The target is the putative pterin-4-alpha-carbinolamine dehydratase from Saccharolobus islandicus.

Target sequence: MSGISSKGLEELKNNGWLILEDGKKIKKEFKFKDFKQSIDFLKDIQPSADALDHHPDVCIYYNRVIVELTTHDMGGLTDLDYKLAIKIDELYKMKTSNL

Starting minibinder sequence: SYREDLIKALERILEEAKKLGDSKDVKGFVYAAEESLEAIKKGDYDDAASFARSAIVIVDIVEEKHGVDFSELMKEIKELMKKILKEQ

In silico complex, binder last:
Amino acid sequence: MSGISSKGLEELKNNGWLILEDGKKIKKEFKFKDFKQSIDFLKDIQPSADALDHHPDVCIYYNRVIVELTTHDMGGLTDLDYKLAIKIDELYKMKTSNL
Amino acid sequence: SYREDLIKALERILEEAKKLGDSKDVKGFVYAAEESLEAIKKGDYDDAASFARSAIVIVDIVEEKHGVDFSELMKEIKELMKKILKEQ
């Protein structure tokens, strides 16, 4: 398991991920039209997280889903955080563009 | 029909994916694809699309780890799902 590359981190920043805790955590908010769509988004994420064996911290505030990623046992960001963040961005893009 | 074609495409990719073993990436992909297939059979196209989205993003992990190329079959599945959703 490798630490996140600087290129990978820059890509996440460009995709709207906030870099927190001196580069140890990433966070992004996703907005939907209602609570059902927020719940459905979590259902979309679960199989990808299981496939990577890497899982996000998630908060739902009605129509907003806040996703946070870090690798706790490594004390910071790893390639797994990057890979899962990219998959979450792809899921959001598909869901909001008719797939 | 698009529905019959989608069922056949999902069945084909599942047959190939199951040959790759039982690693977490393969299990995750097979789970998502099977749930999408079952949802299509029930006429639950919202669930079918949800699980198809999961399968689409997981397949890259499977391809990289196992050295397989599912890109054409996944493209077909994605296009057929889009057509079915448009009819709803």

All structures and effects on binding described here are computed predictions, not laboratory measurements.

## Design 1: position 53

With R53->W, the binder is predicted to bind worse than the starting design. Its R53, on helix 3, forms a salt bridge with target D44, lies against target M94, K95 and L99, and hydrogen-bonds to the L99 backbone. Tryptophan keeps only the M94 contact, probably because a rigid ring cannot follow the path of the long, flexible arginine.

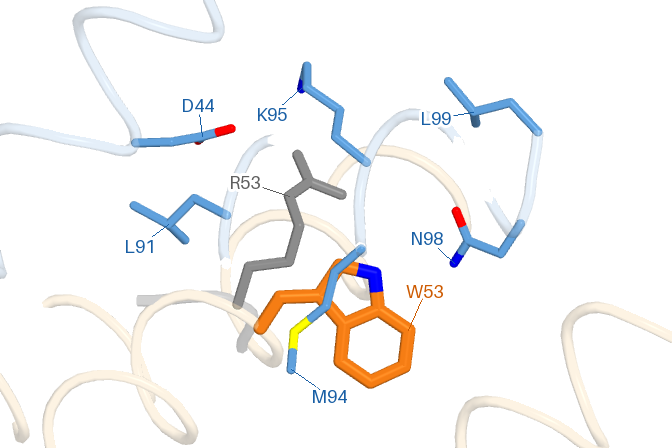
R53->W near target D44, M94, K95 and L99, with the old side chain in gray, the new one in orange and target residues in blue. These views use one predicted model apiece and draw its polar contacts as dashes; a bond that most other predictions lack is treated as absent in the text.

## Design 2: positions 50, 56 and 85

S50->Q + I56->V + L85->R makes the modelled interaction much weaker than at the start. On helix 3, Q50 trades serine's hydrogen bond to target D44 for one to the backbone of target D40, while V56 still touches target M94. On helix 4, R85 replaces a nonpolar contact with target L99 by a hydrogen bond to its backbone, and binder K78 loses touch with it. Poorer packing around L99 may contribute, but no change is tested alone.

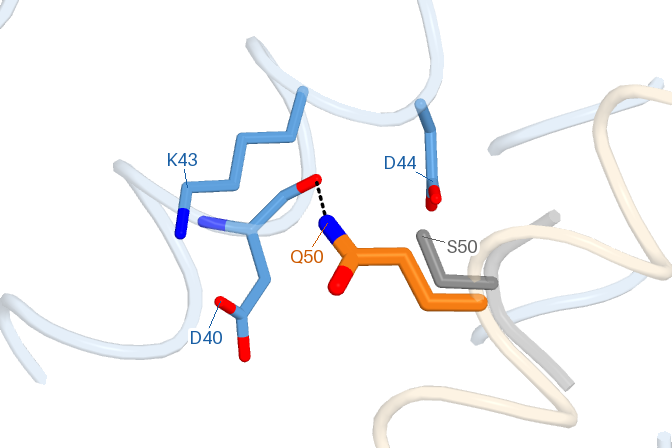
S50->Q beside target D40, K43 and D44.

## Design 3: positions 24, 53 and 54

K24->L + R53->H + S54->R underperforms the starting design in silico. On helix 2, L24 gives up lysine's salt bridge with target D53. H53 sits against target L91, M94 and L99, and the salt bridge with target D44 passes to R54. The binder gains contacts with target A51, but its Y31, S50 and I56 lose their partners, suggesting that the rearrangement costs more than it returns.

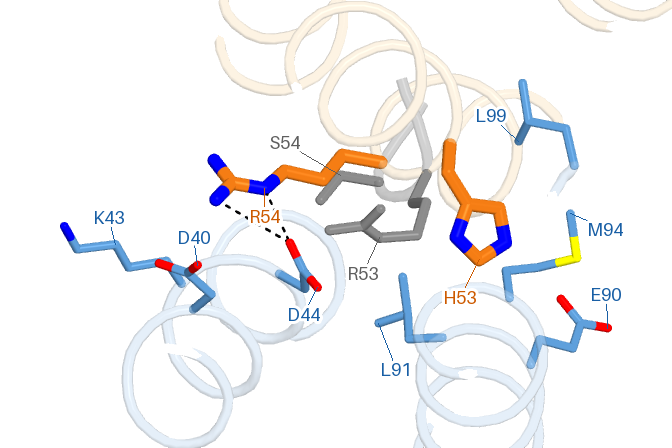
R53->H + S54->R among target K43, D44, L91 and M94.

## Design 4: positions 53, 54 and 58

R53->K + S54->N + I58->K is predicted to destabilize the starting complex severely. The binder cannot be placed reliably, so its new contacts are unknown. I58 had rested against target P47, S48 and A51, an uncharged patch where burying a lysine could be costly, although the other changes may matter as much.

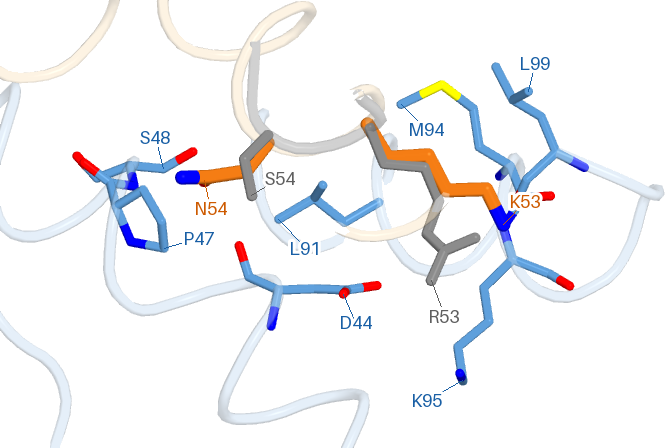
R53->K + S54->N laid onto the earlier design's pose, near target D44, P47 and M94.

## Design 5: position 50

S50->G is predicted to bind better than the start and becomes the best design so far. Serine's hydrogen bond to target D44 disappears, and glycine only grazes that residue. The contacts do not explain the gain, but the hydrogen bond appears dispensable.

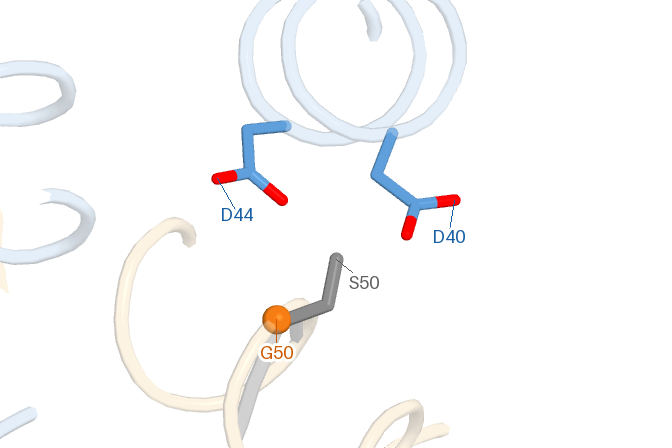
S50->G next to target D40 and D44.

## Design 6: positions 31 and 54

Adding Y31->A + S54->A to the best design so far is expected to hurt badly. Y31, on helix 2, leans on target P47, which A31 no longer reaches. A54 still touches that proline but lacks the hydroxyl that bonded to the backbone of target D44. Binder D47 also loses a salt bridge with target K43. Aromatic rings stack well against proline, so either the missing ring or the missing hydroxyl could matter.

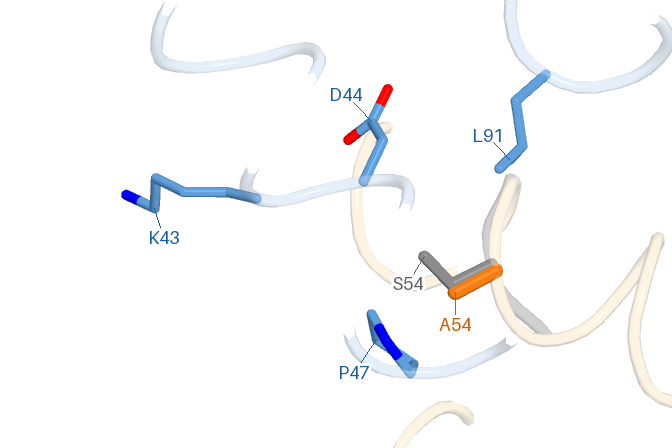
S54->A with target K43, D44, P47 and L91.

## Design 7: positions 24 and 61

The modelled interaction is next assessed with K24->N + I61->L and gets stronger, so both changes join G50 in the best design so far. N24 settles against target A51, giving up lysine's salt bridge with target D53. L61 meets target L52 and K87 just as isoleucine did. Exposed salt bridges often contribute little because water competes for both charges, which may be why this one can go. Neither change can be credited alone.

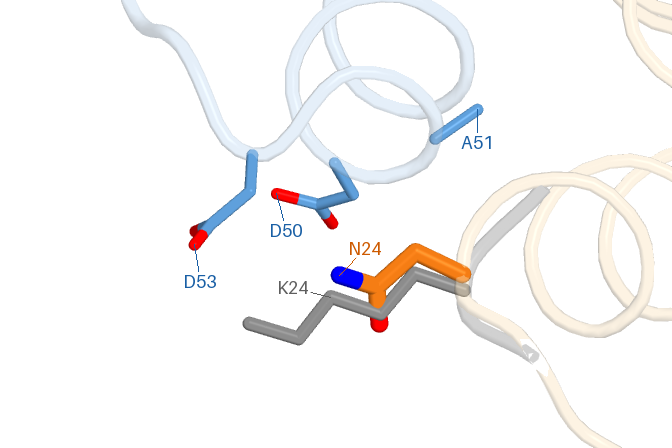
K24->N near target D50, A51 and D53.

## Design 8: positions 53 and 78

R53->L + K78->G is predicted to bind worse than the best design so far. Leucine preserves the contacts with target M94, K95 and L99 but cannot pair with target D44. G78 loses hold of target L99, and glycine may also loosen helix 4. New contacts from binder A32 to target P47 and binder F51 to target K43 apparently do not compensate.

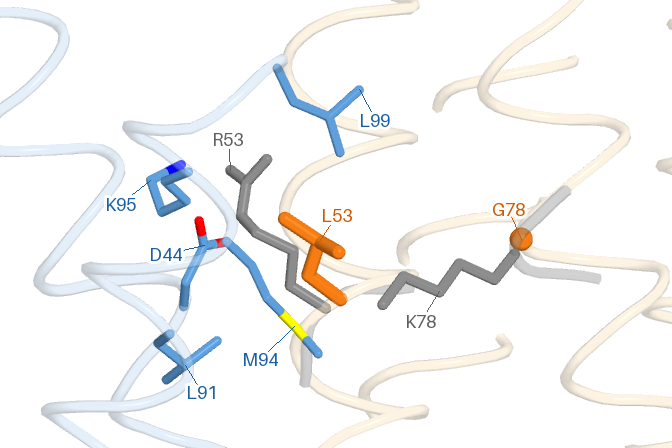
R53->L + K78->G with target D44, M94, K95 and L99.

## Design 9: position 78

On its own, K78->L underperforms in silico. Both side chains touch L99, the target's last residue, so the contacts offer no clear reason. A nonpolar partner does not guarantee that a more hydrophobic side chain will do better.

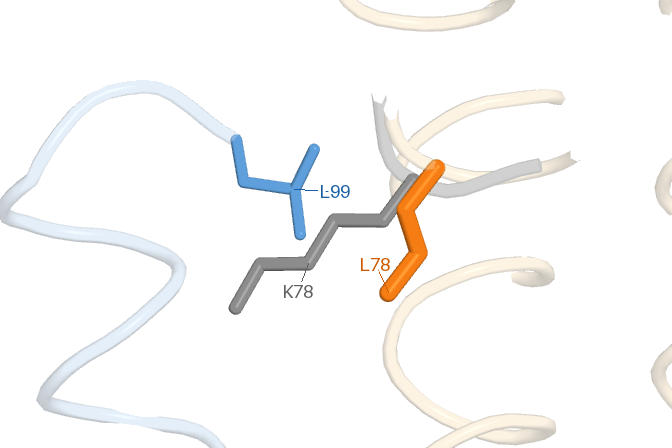
K78->L beside target L99.

## Design 10: position 53

R53->K makes the modelled interaction far weaker. Lysine retains the salt bridge with target D44 and the contacts with target M94 and L99. It leaves target K95 and adds a hydrogen bond to the M94 backbone. These modest differences do not account for so large a loss, but positive charge alone evidently cannot stand in for arginine.

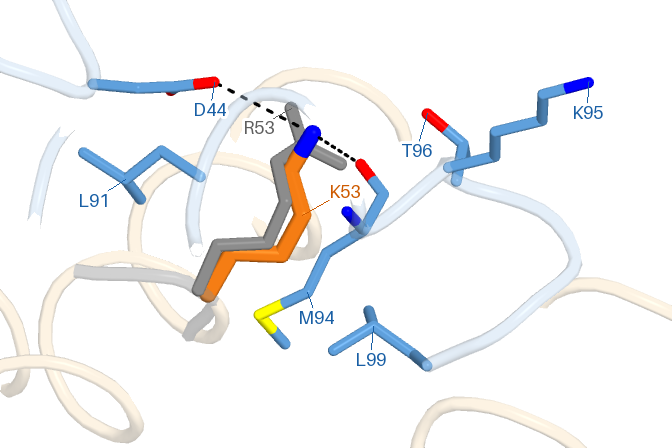
R53->K among target D44, M94, K95 and L99.

## Design 11: positions 25, 53 and 57

D25->Y + R53->M + V57->I leaves predicted binding about the same and is not carried forward. Y25 makes fuller contact with target A51, which binder I58 no longer touches. M53 loses the salt bridge with target D44 but lies along target L91, M94, K95 and L99, and I57 additionally reaches target E90. The extra packing may offset the loss of arginine, though the effects cannot be separated.

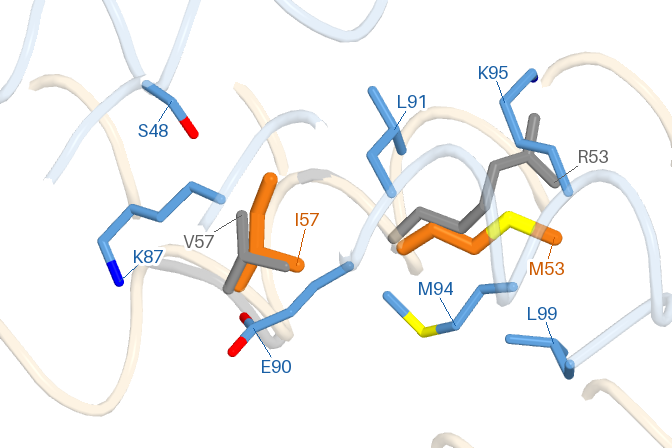
R53->M + V57->I facing target K87, E90, L91, M94 and L99.

## Design 12: positions 28, 31 and 57

G28->V + Y31->T + V57->E is predicted to destabilize the complex greatly. V28 meets target P47, D50 and A51, while T31 loses tyrosine's contact with the proline. E57 hydrogen-bonds to target S48 but brings a charge beside the nonpolar target L91. The binder shifts, and its D47 and R53 lose their salt bridges with target K43 and D44. The new contacts seem to come at the expense of the overall fit.

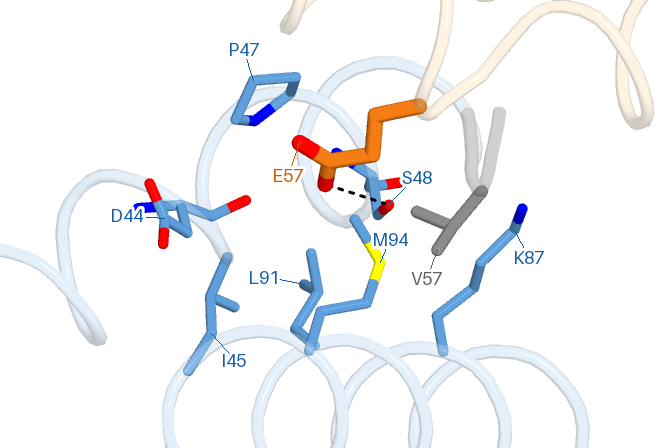
V57->E near target P47, S48, K87 and L91.

## Design 13: positions 47 and 56

With D47->S + I56->Q, both on helix 3, the design is predicted to bind much worse. Serine cannot maintain the salt bridge with target K43, and polar glutamine only brushes target M94, where isoleucine made a hydrophobic contact. Binder M81 also parts from target L99. Either the charge pair or the nonpolar packing could be the larger loss.

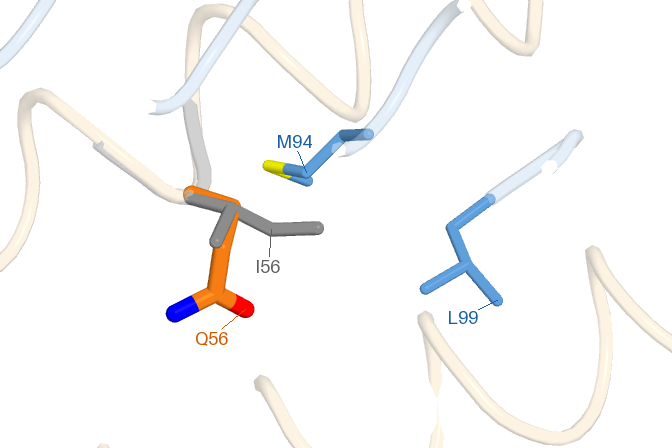
I56->Q beside target M94 and L99.

## Design 14: position 57

V57->L underperforms the best design so far by a wide margin in silico. Leucine keeps the backbone hydrogen bond to target K87, still touches target L91, and extends to target E90 and M94. Meanwhile, binder K78 loses target L99. The longer side chain may wedge the facing helices apart, though isoleucine was tolerated in design 11, so shape or neighbouring changes probably matter as well as size.

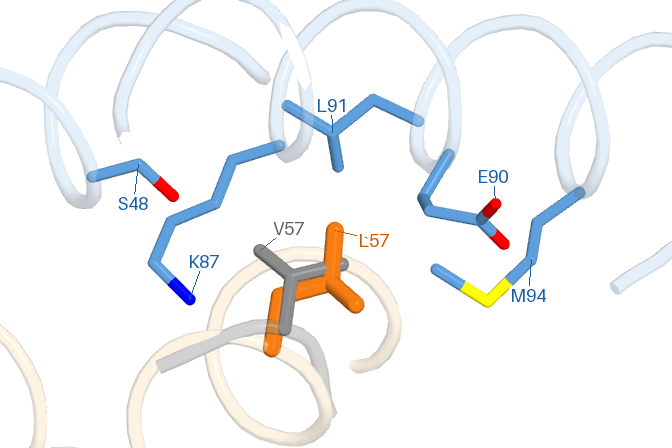
V57->L against target K87, E90, L91 and M94.

## Design 15: positions 28, 36 and 57

G28->A + S36->H + V57->A is predicted to stabilize the complex, and all three changes enter the best design so far. A28 sets a methyl group against target A51, which glycine hardly reached, and alanine also favors a helix. A57 retains the backbone hydrogen bond to target K87 and the contact with target L91, but no longer presses against the lysine. Position 36 has no lasting target contact before or after. A closer fit at the two alanines is plausible, but neither is isolated.

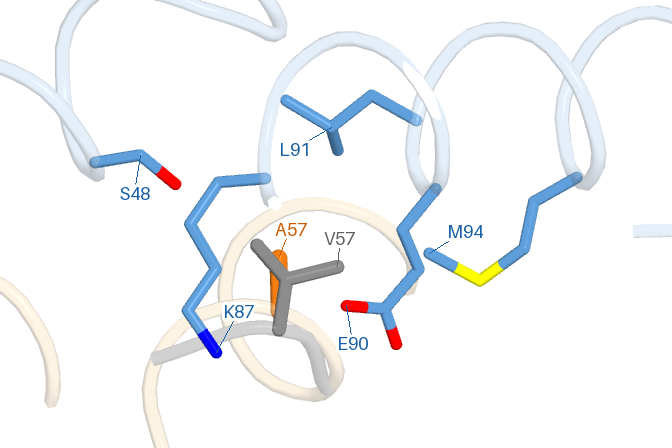
V57->A with target S48, K87 and L91.

## Design 16: positions 28, 54 and 56

A28->G + S54->D + I56->P is expected to hurt severely, and no dependable placement of the binder emerges. Glycine removes the methyl that met target A51, and aspartate puts a negative charge where serine bonded to target D44. Proline replaces a partner of target M94 and, lacking a backbone NH, probably disrupts helix 3, which carries most of the interface.

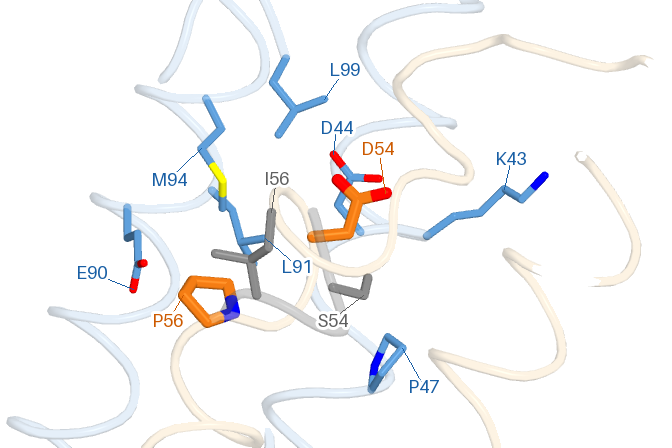
S54->D + I56->P laid onto the earlier design's pose, near target D44, P47 and M94.

## Design 17: position 54

With S54->D alone, the modelled interaction gets weaker. Aspartate still touches target P47, but the hydrogen bond to the backbone of target D44 gives way to two neighbouring negative charges, which likely repel. Binder Y31 also comes off the proline. The loss is smaller than in design 16, suggesting that the other changes there added to the damage.

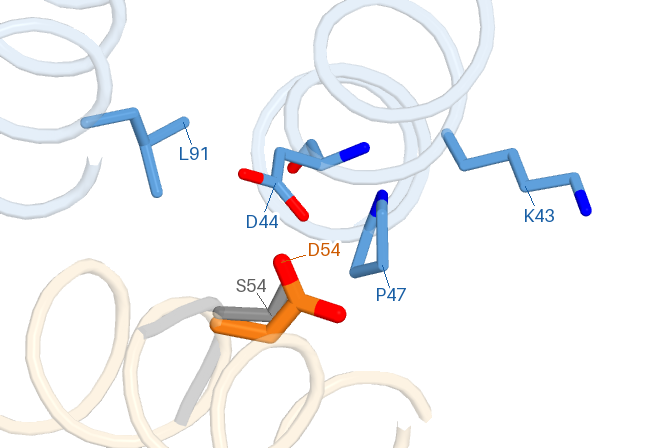
S54->D beside target K43, D44 and P47.

## Design 18: positions 24 and 28

N24->H + A28->F is predicted to bind worse than the best design so far. Both positions keep touching target A51. H24 adds a hydrogen bond to the backbone of target D50 and a contact with target D53, F28 also reaches D50, and binder L85 meets target L99. These gains do not explain the decline, although two rings may be too bulky for this part of helix 2.

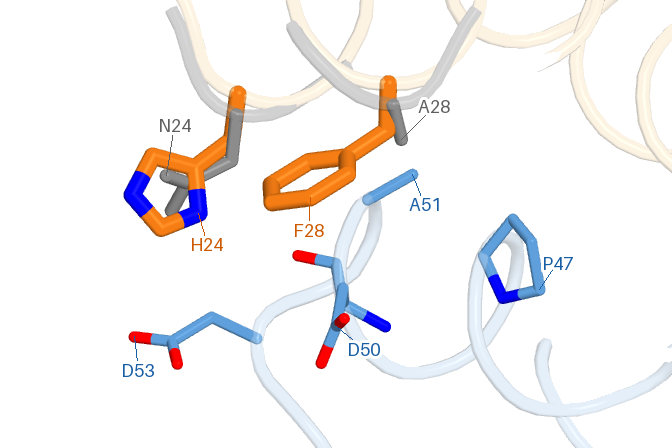
N24->H + A28->F facing target P47, D50, A51 and D53.

## Design 19: position 53

R53->D is predicted to destabilize the complex. The salt bridge with target D44 becomes a close approach of like charges, and of arginine's packing partners only target M94 remains. Binder K78 and M81 lose target L99 as well. Repulsion and shorter reach are plausible causes, although lysine's larger loss in design 10 warns against reading this position by charge alone.

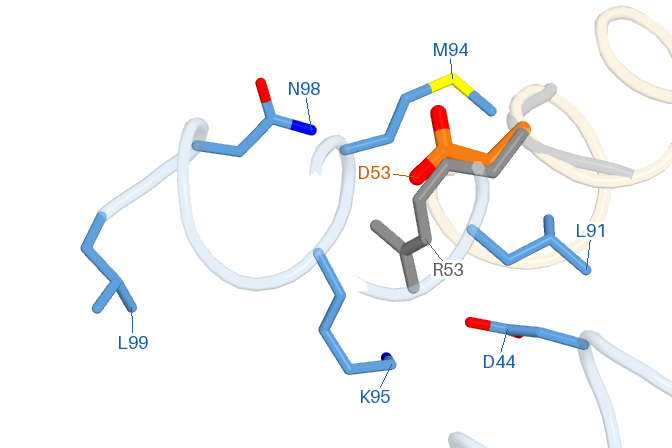
R53->D near target D44, M94, K95 and L99.

## The final design and what the predictions favor

The best overall is design 15, which carries K24->N + G28->A + S36->H + S50->G + V57->A + I61->L. It far outperforms the starting design in silico, and its interface is predicted with confidence.

Final sequence: SYREDLIKALERILEEAKKLGDSNDVKAFVYAAEEHLEAIKKGDYDDAAGFARSAIAIVDLVEEKHGVDFSELMKEIKELMKKILKEQ

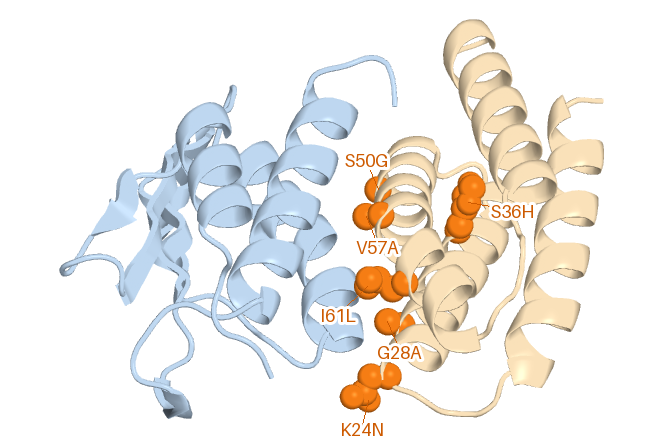
The final complex, with the target in pale blue, the binder in pale orange and side chains that differ from the start as orange spheres.

The predictions favor a binder whose helix 3 spans the target helices bearing D44 to L52 and K87 to K95. Arginine is preferred at binder position 53, where it both pairs with target D44 and lies along target M94, K95 and L99. Every lone replacement there does worse, and methionine draws level only alongside other changes. Serine suits position 54, bonding to the target backbone beside P47. Binder I56, I58 and L61 supply aliphatic packing, and binder D60 pairs with target K87.

Small residues are favored nearby: glycine at binder position 50 and, as part of a combined change, alanine at 28 and 57. On helix 2, the best design uses a compact, neutral N24 against target A51 and an aromatic Y31 against target P47. On helix 4, the long side chains of K78 and M81 cover target L99.

The predictions disfavor aspartate at binder positions 53 and 54, next to target D44, and leucine at 57 or 78. Evidence from combined changes also argues against charges at 57 or 58, glutamine or proline at 56, rings at both 24 and 28, and removing the ring at 31.